The target is a DUF3047 domain-containing protein from an unclassified member of Candidatus Tectomicrobia, and the sequence shown may be just one domain of it.

Target sequence: MKVVSENGEAVLRLRSDKAAVSVYREIKLNLAHHPVLTWKWKVTKLPKDGDARVMNLDDQAAGLYVIFPRFPSFVNSQLIGYIWDSNVPEGTVIQSKKNPLVHYVVVRSGGGSMSKWITEERNVLEDYRRVFGQDPPDVGGISVMIDTDDTRAEAESYFARIEFSRTGQANLQPPPNRFVKFQQPELVLPK

Starting binder, a 64-residue minibinder: MSSKELLKLKKKLRILFFYPIIANHFGKKNMPVYHVDDDDDDDDKDEEQKLLDKIINKEIFRIR

Folding the sequences together gives this model.
Amino acid sequence: MKVVSENGEAVLRLRSDKAAVSVYREIKLNLAHHPVLTWKWKVTKLPKDGDARVMNLDDQAAGLYVIFPRFPSFVNSQLIGYIWDSNVPEGTVIQSKKNPLVHYVVVRSGGGSMSKWITEERNVLEDYRRVFGQDPPDVGGISVMIDTDDTRAEAESYFARIEFSRTGQANLQPPPNRFVKFQQPELVLPK
Amino acid sequence: MSSKELLKLKKKLRILFFYPIIANHFGKKNMPVYHVDDDDDDDDKDEEQKLLDKIINKEIFRIR
């Protein structure tokens, strides 16, 4: 990982070649007070065959993980991962084949928006309730990750301005309405 | 043990406890996990790493 300057802004660059790397920060955050997570990311290289639905293809150029500790935290913590997947359709929610405590929310997919900074907004309180059917504990950690270890590919992504807010107002104009109707065996969340 | 030393030990134990979460949950025992520290009196990091953490905490992870 590397901190680089783009247009006078410090941004985090992740690169991977047949590997994985994560950047982690411990936090303590009450989602009842600050439920809205906003960030911006850019993907410049995708792992072509990456697919979070398939155990040996479960690679992402970019993932932002919200960590909900439950004792003992090293085995029992829950994770929601907001991912840019290579092949899984946007809006798909996937329980990880590797670990049932990890749930992916596919926020972006494929190459259509590559090499552009994209601002994302999620209500993490609502996402947790939809995924786990209960109110969340406090958030105990946040992490960004790049993973090419399953497909043995090369990938590159960038992250900036990761924030929790009451309404997301610190990062946002009013968001566009992007509701999509789905009929799927998996839970699909609105964008 | 002073209050500062106790706080520093508690922080080290939390880092050791949470560090495996990412690697363990993804089954990647050799994955590098860079732990961003918000404490600038950590004697396990050199001055360049402390500066890097300050930039990441100020500019990237803007979390309270």

The site centers on the target strand running from Ala20 to Glu26, with which the binder's own strand pairs. The binder's first helix covers a patch that includes target Tyr65, Ile67, Phe74, Leu79 and Met145, while its second helix and tail reach target Val3, Ile142 and Ile162. All complexes here are computer models, so every binding outcome is a prediction and not a measurement.

Each mutant is built on, and compared with, the best design so far, called the baseline.

## Mutant 1: I60L/F61K

I60L/F61K is predicted to leave the binder far less able to bind. In the baseline, binder Ile60 rests against target Ala10, Val11 and Leu12, and binder Phe61 lies among target Val23, Arg25, Ile142, Val144 and Ile162. The mutant cannot be placed reliably. A charge in this largely hydrophobic pocket is a plausible cause, though the two mutations are not separated.

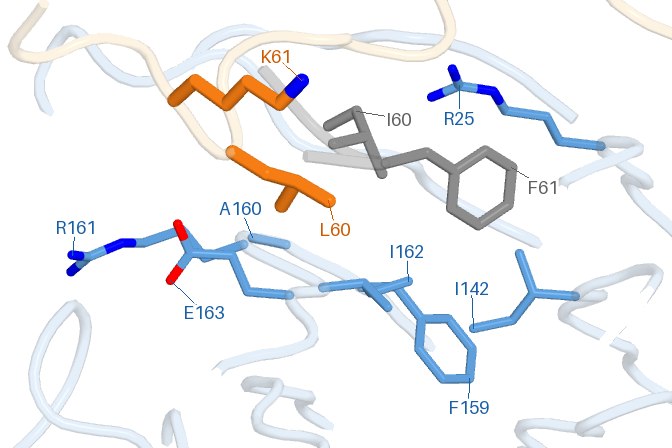
I60L/F61K laid onto the baseline pose near target Arg25, Ile142 and Ile162, with old side chains gray, new ones orange and target residues blue. These views use one predicted model apiece and draw its polar contacts as dashes; a bond that most other predictions lack is treated as absent in the text.

## Mutant 2: N24M

The short version for N24M: likely no change in predicted binding. Binder Asn24 hydrogen-bonds to the backbone of target Phe74. Methionine lacks the amide for this and only grazes that residue, so the bond seems dispensable.

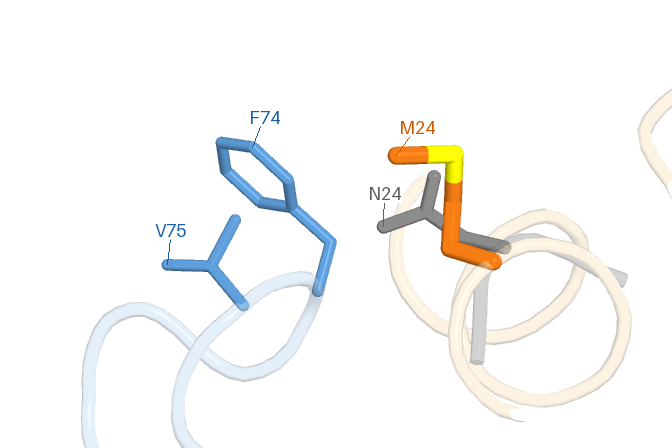
N24M beside target Phe74 and Val75.

## Mutant 3: I21T

With I21T, the modeled binder appears to hold the target about as tightly. Binder Ile21 leans on target Ser73 and Phe74, whereas the smaller, more polar threonine finds no lasting partner. This hydrophobic contact apparently contributes little.

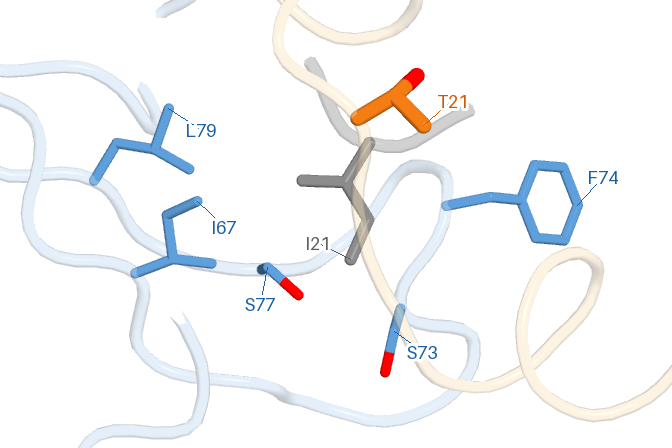
I21T near target Ser73, Phe74 and Ser77.

## Mutant 4: F17I/F18Y/I56F/E59D

F17I/F18Y/I56F/E59D is predicted to roughly preserve affinity, although the pose shifts. Binder positions 17 and 59 lose their respective contacts with target Phe74 and Ala10, while Tyr18 stays against target Tyr24 and Glu26. Binder position 56 leaves target Val3, and its new ring enters the pocket that Phe61 fills in the baseline. Gains and losses may cancel, and the starting design remains the baseline.

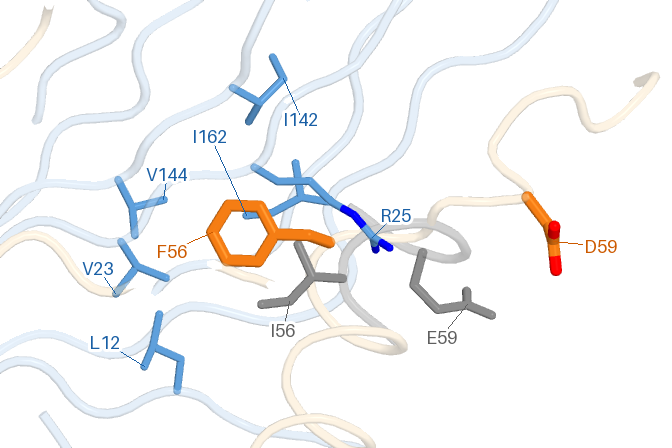
I56F and E59D, with the old binder laid onto the new pose, near target Val23, Arg25, Ile142 and Ile162.

## Mutant 5: H25F

H25F is expected to leave the binder about as able to bind. Binder His25 nestles among target Val75, Leu79, Asn99 and Val102 and hydrogen-bonds to the backbone of target Ser77. Phenylalanine gives up that bond but lies against target Ser77, Leu79, Leu101 and Val102, so nonpolar contact may compensate.

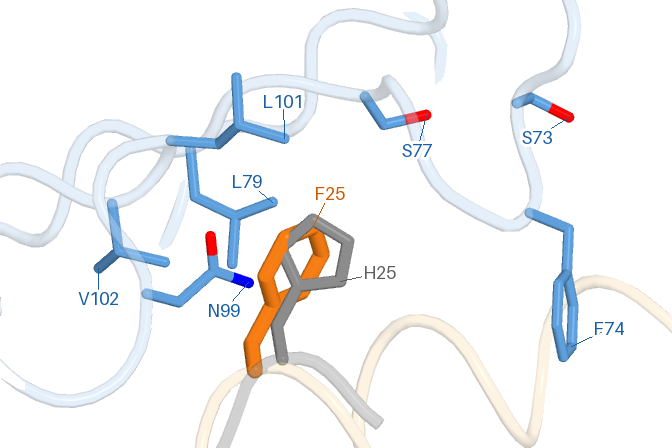
H25F among target Ser77, Leu79, Leu101 and Val102.

## Mutant 6: I22Q/V36A

For I22Q/V36A, the prediction is worse binding. In the baseline, binder Ile22 touches target Ile67, and binder Val36 pairs through its backbone with target Tyr24. The mutant yields no dependable pose. Alanine can still make backbone bonds, so suspicion falls on polar glutamine facing a hydrophobic neighbor, but neither mutation is tested alone.

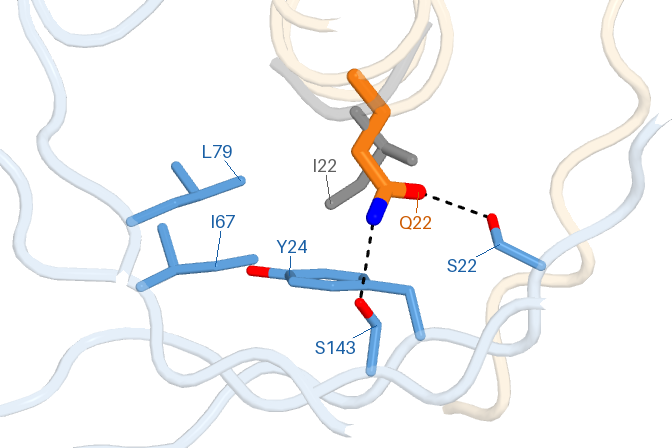
I22Q near target Tyr24, Ile67 and Leu79.

## Mutant 7: I22F

With I22F, computed binding appears just about as tight. The new ring keeps the contact that binder Ile22 makes with target Ile67 and extends to target Tyr24 and Ser143. The position seems to accept a larger hydrophobic group without benefiting from it.

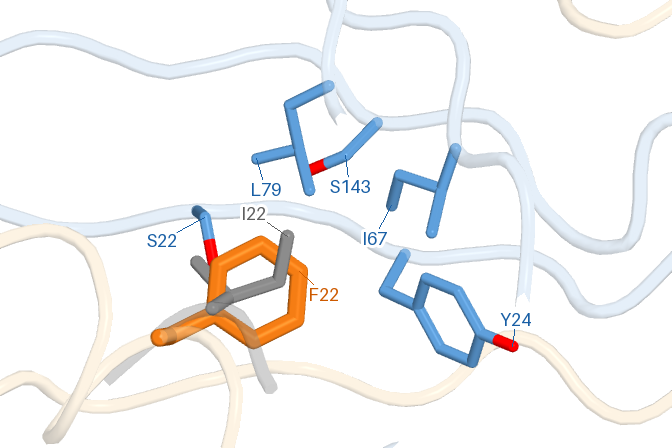
I22F beside target Tyr24, Ile67 and Ser143.

## Mutant 8: F61G

F61G is predicted to lower affinity. Glycine removes the binder ring that fills the pocket around target Val23, Ile142, Val144 and Ile162, and the model no longer settles on a trustworthy pose. This single change marks Phe61 as a likely anchor, though glycine's flexibility may add to the cost. The baseline is still the starting design.

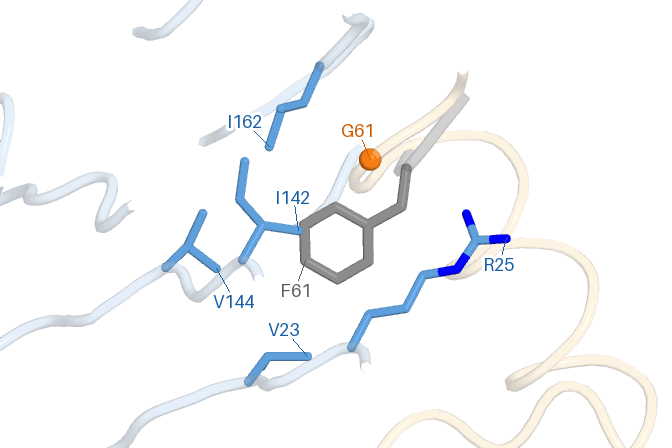
F61G at the pocket of target Val23, Arg25, Ile142, Val144 and Ile162.

## Mutant 9: P32K

P32K is predicted to leave the binder better able to bind. Binder Pro32 pairs with the backbone of target Ser22, but proline has no amide hydrogen to donate. Lysine keeps that pairing and adds a backbone bond to target Ala20, so the gain probably comes from fuller strand pairing. Nearby, binder Lys28 trades its salt bridge with target Asp149 for one with Asp59. P32K joins the baseline.

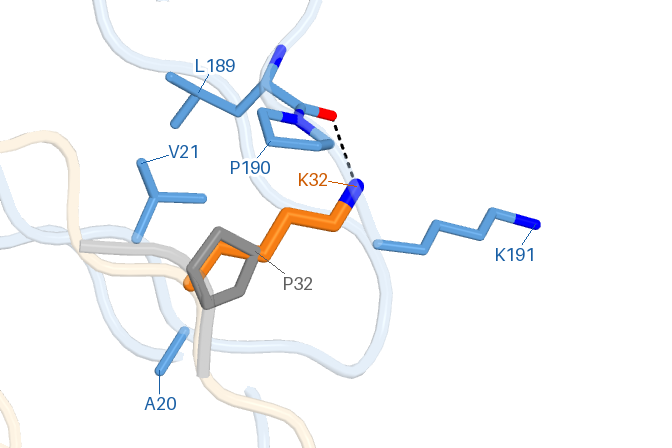
P32K beside target Ala20 and Val21.

## Mutant 10: F18Y/P20Y/V33I/R62K

In short, F18Y/P20Y/V33I/R62K likely binds better, by prediction. Binder Tyr18 keeps the old ring's contacts with target Tyr24 and Glu26, reaches Ile67 and hydrogen-bonds to the backbone of Gly140. Binder Tyr20 lies against target Phe74, which proline only brushed, and should suit a helix better.

Binder position 33 moves from target Ser22 to Tyr24, and Lys62 keeps the backbone pairing with target Ile162 without crowding the positive target Arg161. Any of these could help, and all four are carried forward.

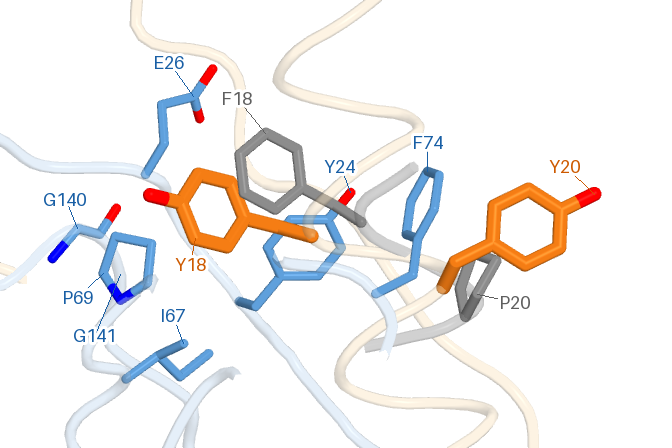
F18Y and P20Y near target Tyr24, Glu26, Ile67, Phe74 and Gly140.

## Mutant 11: Y18H/N30K/I56A/K62R

With Y18H/N30K/I56A/K62R, the binder appears in the model to bind far less tightly. Of the tyrosine's partners, binder His18 keeps only target Tyr24. Binder Lys30 retains backbone pairing with target Ala20 but loses Ala19, and binder Ala56 no longer reaches target Met1 or Val3. Binder Arg62 again sits near the like charge of target Arg161. Lost packing and repulsion may both contribute, and the mutant is set aside.

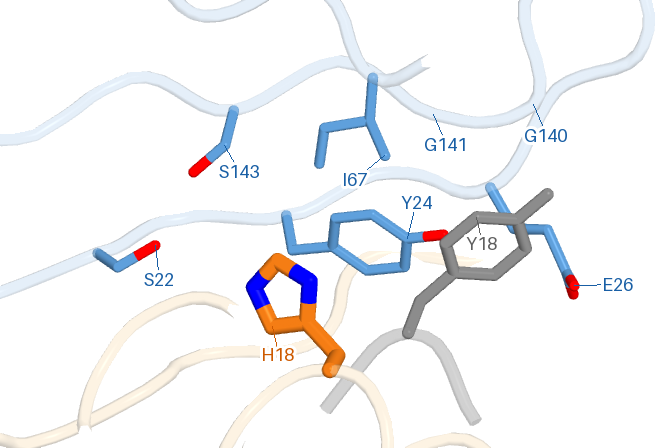
Y18H near target Tyr24, Glu26, Ile67 and Gly140.

## Mutant 12: N30D

N30D is predicted to be roughly affinity-preserving. Like binder Asn30, the aspartate touches target Ala19 and pairs with the backbone of Ala20. Its negative charge comes close to target Asp149 at no evident cost, perhaps because water screens this loop. The baseline keeps Asn30.

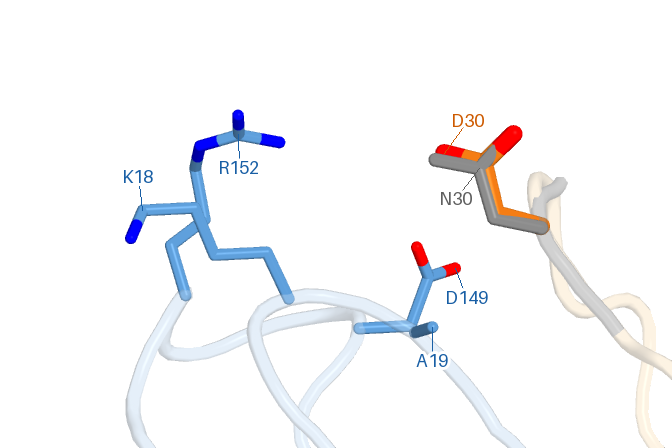
N30D near target Ala19, Asp149 and Arg152.

## Mutant 13: I21V/I56L/I60M/F61W

I21V/I56L/I60M/F61W is expected to leave the binder much less able to bind. Binder Val21 only skims target Ser77, Leu56 loses target Met1, and Met60 exchanges target Val11 for Phe159. Binder Trp61 reaches target Ile142 and Ser143 but gives up Val23, Val144 and the backbone bond to Arg25, while binder Ile63 loses target Ile27 and Phe164. The larger ring may fit poorly and displace the tail, though the other mutations could share the blame.

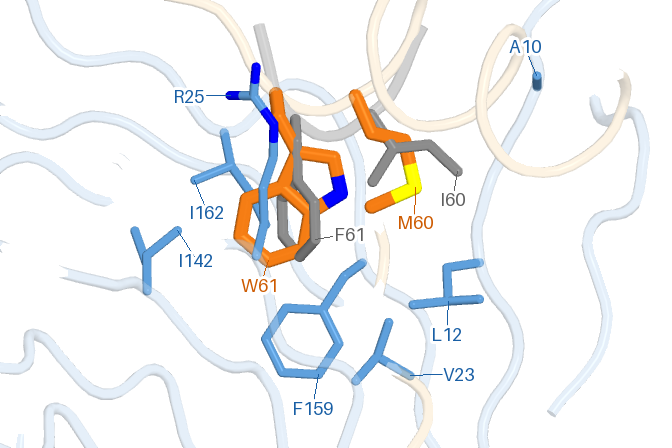
I60M and F61W near target Leu12, Val23, Arg25, Ile142, Phe159 and Ile162.

## Mutant 14: I55V

The short version for I55V: no real change is predicted. Either side chain at this position in the binder's second helix makes only glancing contact with target Val3 and Ala10, so trimming a carbon presumably costs little. The baseline keeps Ile55.

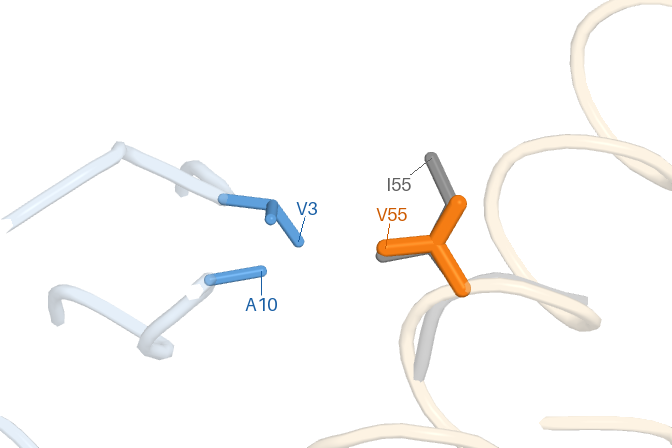
I55V beside target Val3 and Ala10.

## Mutant 15: F26L/M31T

With F26L/M31T, the binder appears to bind more tightly in the model. Binder Leu26 keeps the old contacts with target Tyr65 and Leu79 but exchanges Met145 for Val102. Binder Thr31 also lets go of target Met145 while staying against Ala20.

Along the first helix, binder Leu16 gains target Phe74 and binder Phe17 gains target Ile67 and Ser77, while binder Tyr18 loses target Glu26 and its bond to Gly140. The smaller side chains may let the helix seat differently. Both mutations enter the baseline.

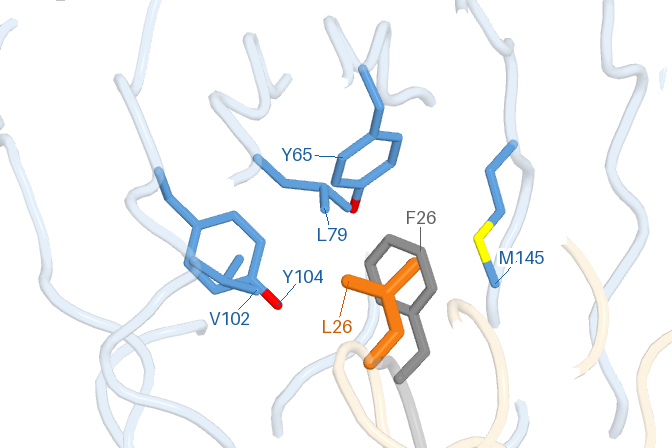
F26L among target Tyr65, Leu79, Val102 and Met145.

## Mutant 16: L16F/H25Y/H35W/V36Y

L16F/H25Y/H35W/V36Y is predicted to weaken binding. Binder Phe16 stays on target Phe74, and Tyr25 adds hydrogen bonds to the backbone of target Phe74 and Asn76 while losing Val75. Binder Trp35 lies against target Tyr24 and Glu26, where histidine made little contact, and binder Tyr36 turns from target Arg25 toward Met1 and Val23. A few neighboring contacts disappear, but the contacts do not clearly explain the decline. The baseline is unchanged.

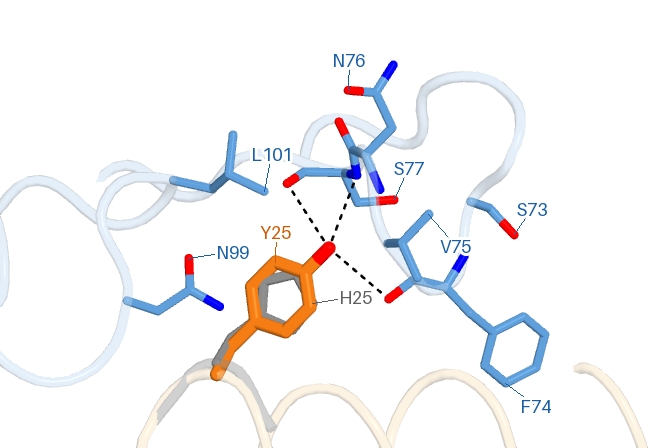
H25Y near target Phe74, Asn76, Ser77 and Asn99.

## Mutant 17: L26F

L26F is predicted to leave the binder far less able to bind. Binder Leu26 sits among target Tyr65, Leu79 and Val102, whereas the restored phenylalanine touches only target Met145. Binder Leu16 and Phe17 lose their recently gained contacts, and Tyr18 returns to target Glu26 and Gly140. This reversal isolates position 26: with Thr31 present, leucine is strongly preferred, probably because it lets the whole helix seat better.

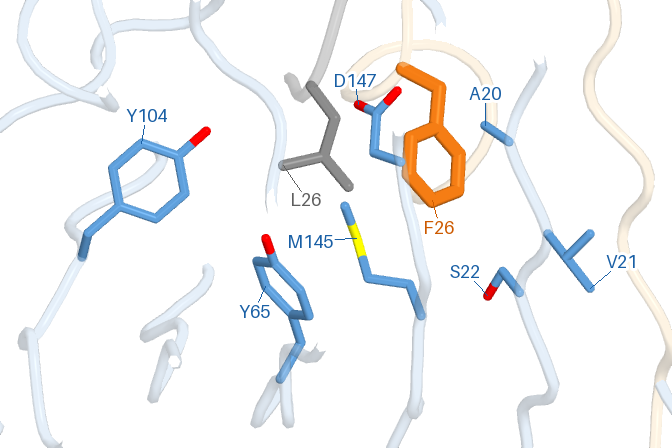
L26F near target Tyr65, Tyr104 and Met145.

## What the target wants

The best design is mutant 15, which carries F18Y/P20Y/F26L/M31T/P32K/V33I/R62K. Its modeled interface is confident, and it is predicted to bind far better than the starting design.

Final binder: MSSKELLKLKKKLRILFYYYIIANHLGKKNTKIYHVDDDDDDDDKDEEQKLLDKIINKEIFKIR

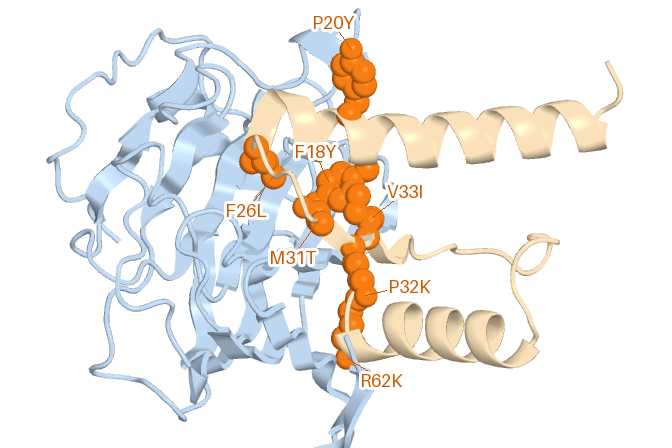
The final complex, with the target pale blue, the binder pale orange and side chains that differ from the start as orange spheres.

The predictions favor two well-fitted hydrophobic side chains on the binder: Phe61 in the pocket of target Val23, Val144 and Ile162, and Leu26 against target Tyr65, Leu79 and Val102. Between them, they favor a binder strand that pairs fully with target Ala20, Ser22 and Tyr24, which calls for a backbone hydrogen-bond donor at binder position 32.

With less certainty, since these changes came in groups, the models favor tyrosine at binder position 18, which finally hydrogen-bonds to target Ser22 and Ser143, and at position 20, against target Phe74. They also lean toward lysine over arginine at binder position 62, near target Arg161, and toward hydrophobic residues at 22, 56 and 60. Binder Lys28, never varied, complements target Asp59, Asp147 and Asp150. Binder positions 21, 24, 25, 30 and 55 each tolerate the single substitution tried.

The predictions argue against proline at binder position 32, phenylalanine at 26 alongside Thr31, and glycine at 61, where lysine and tryptophan are also suspect. Extra bulk and extra contacts bring no dependable gain in these models, which seem to favor side chains that fit their pockets and let the helix and strand lie snugly against the target.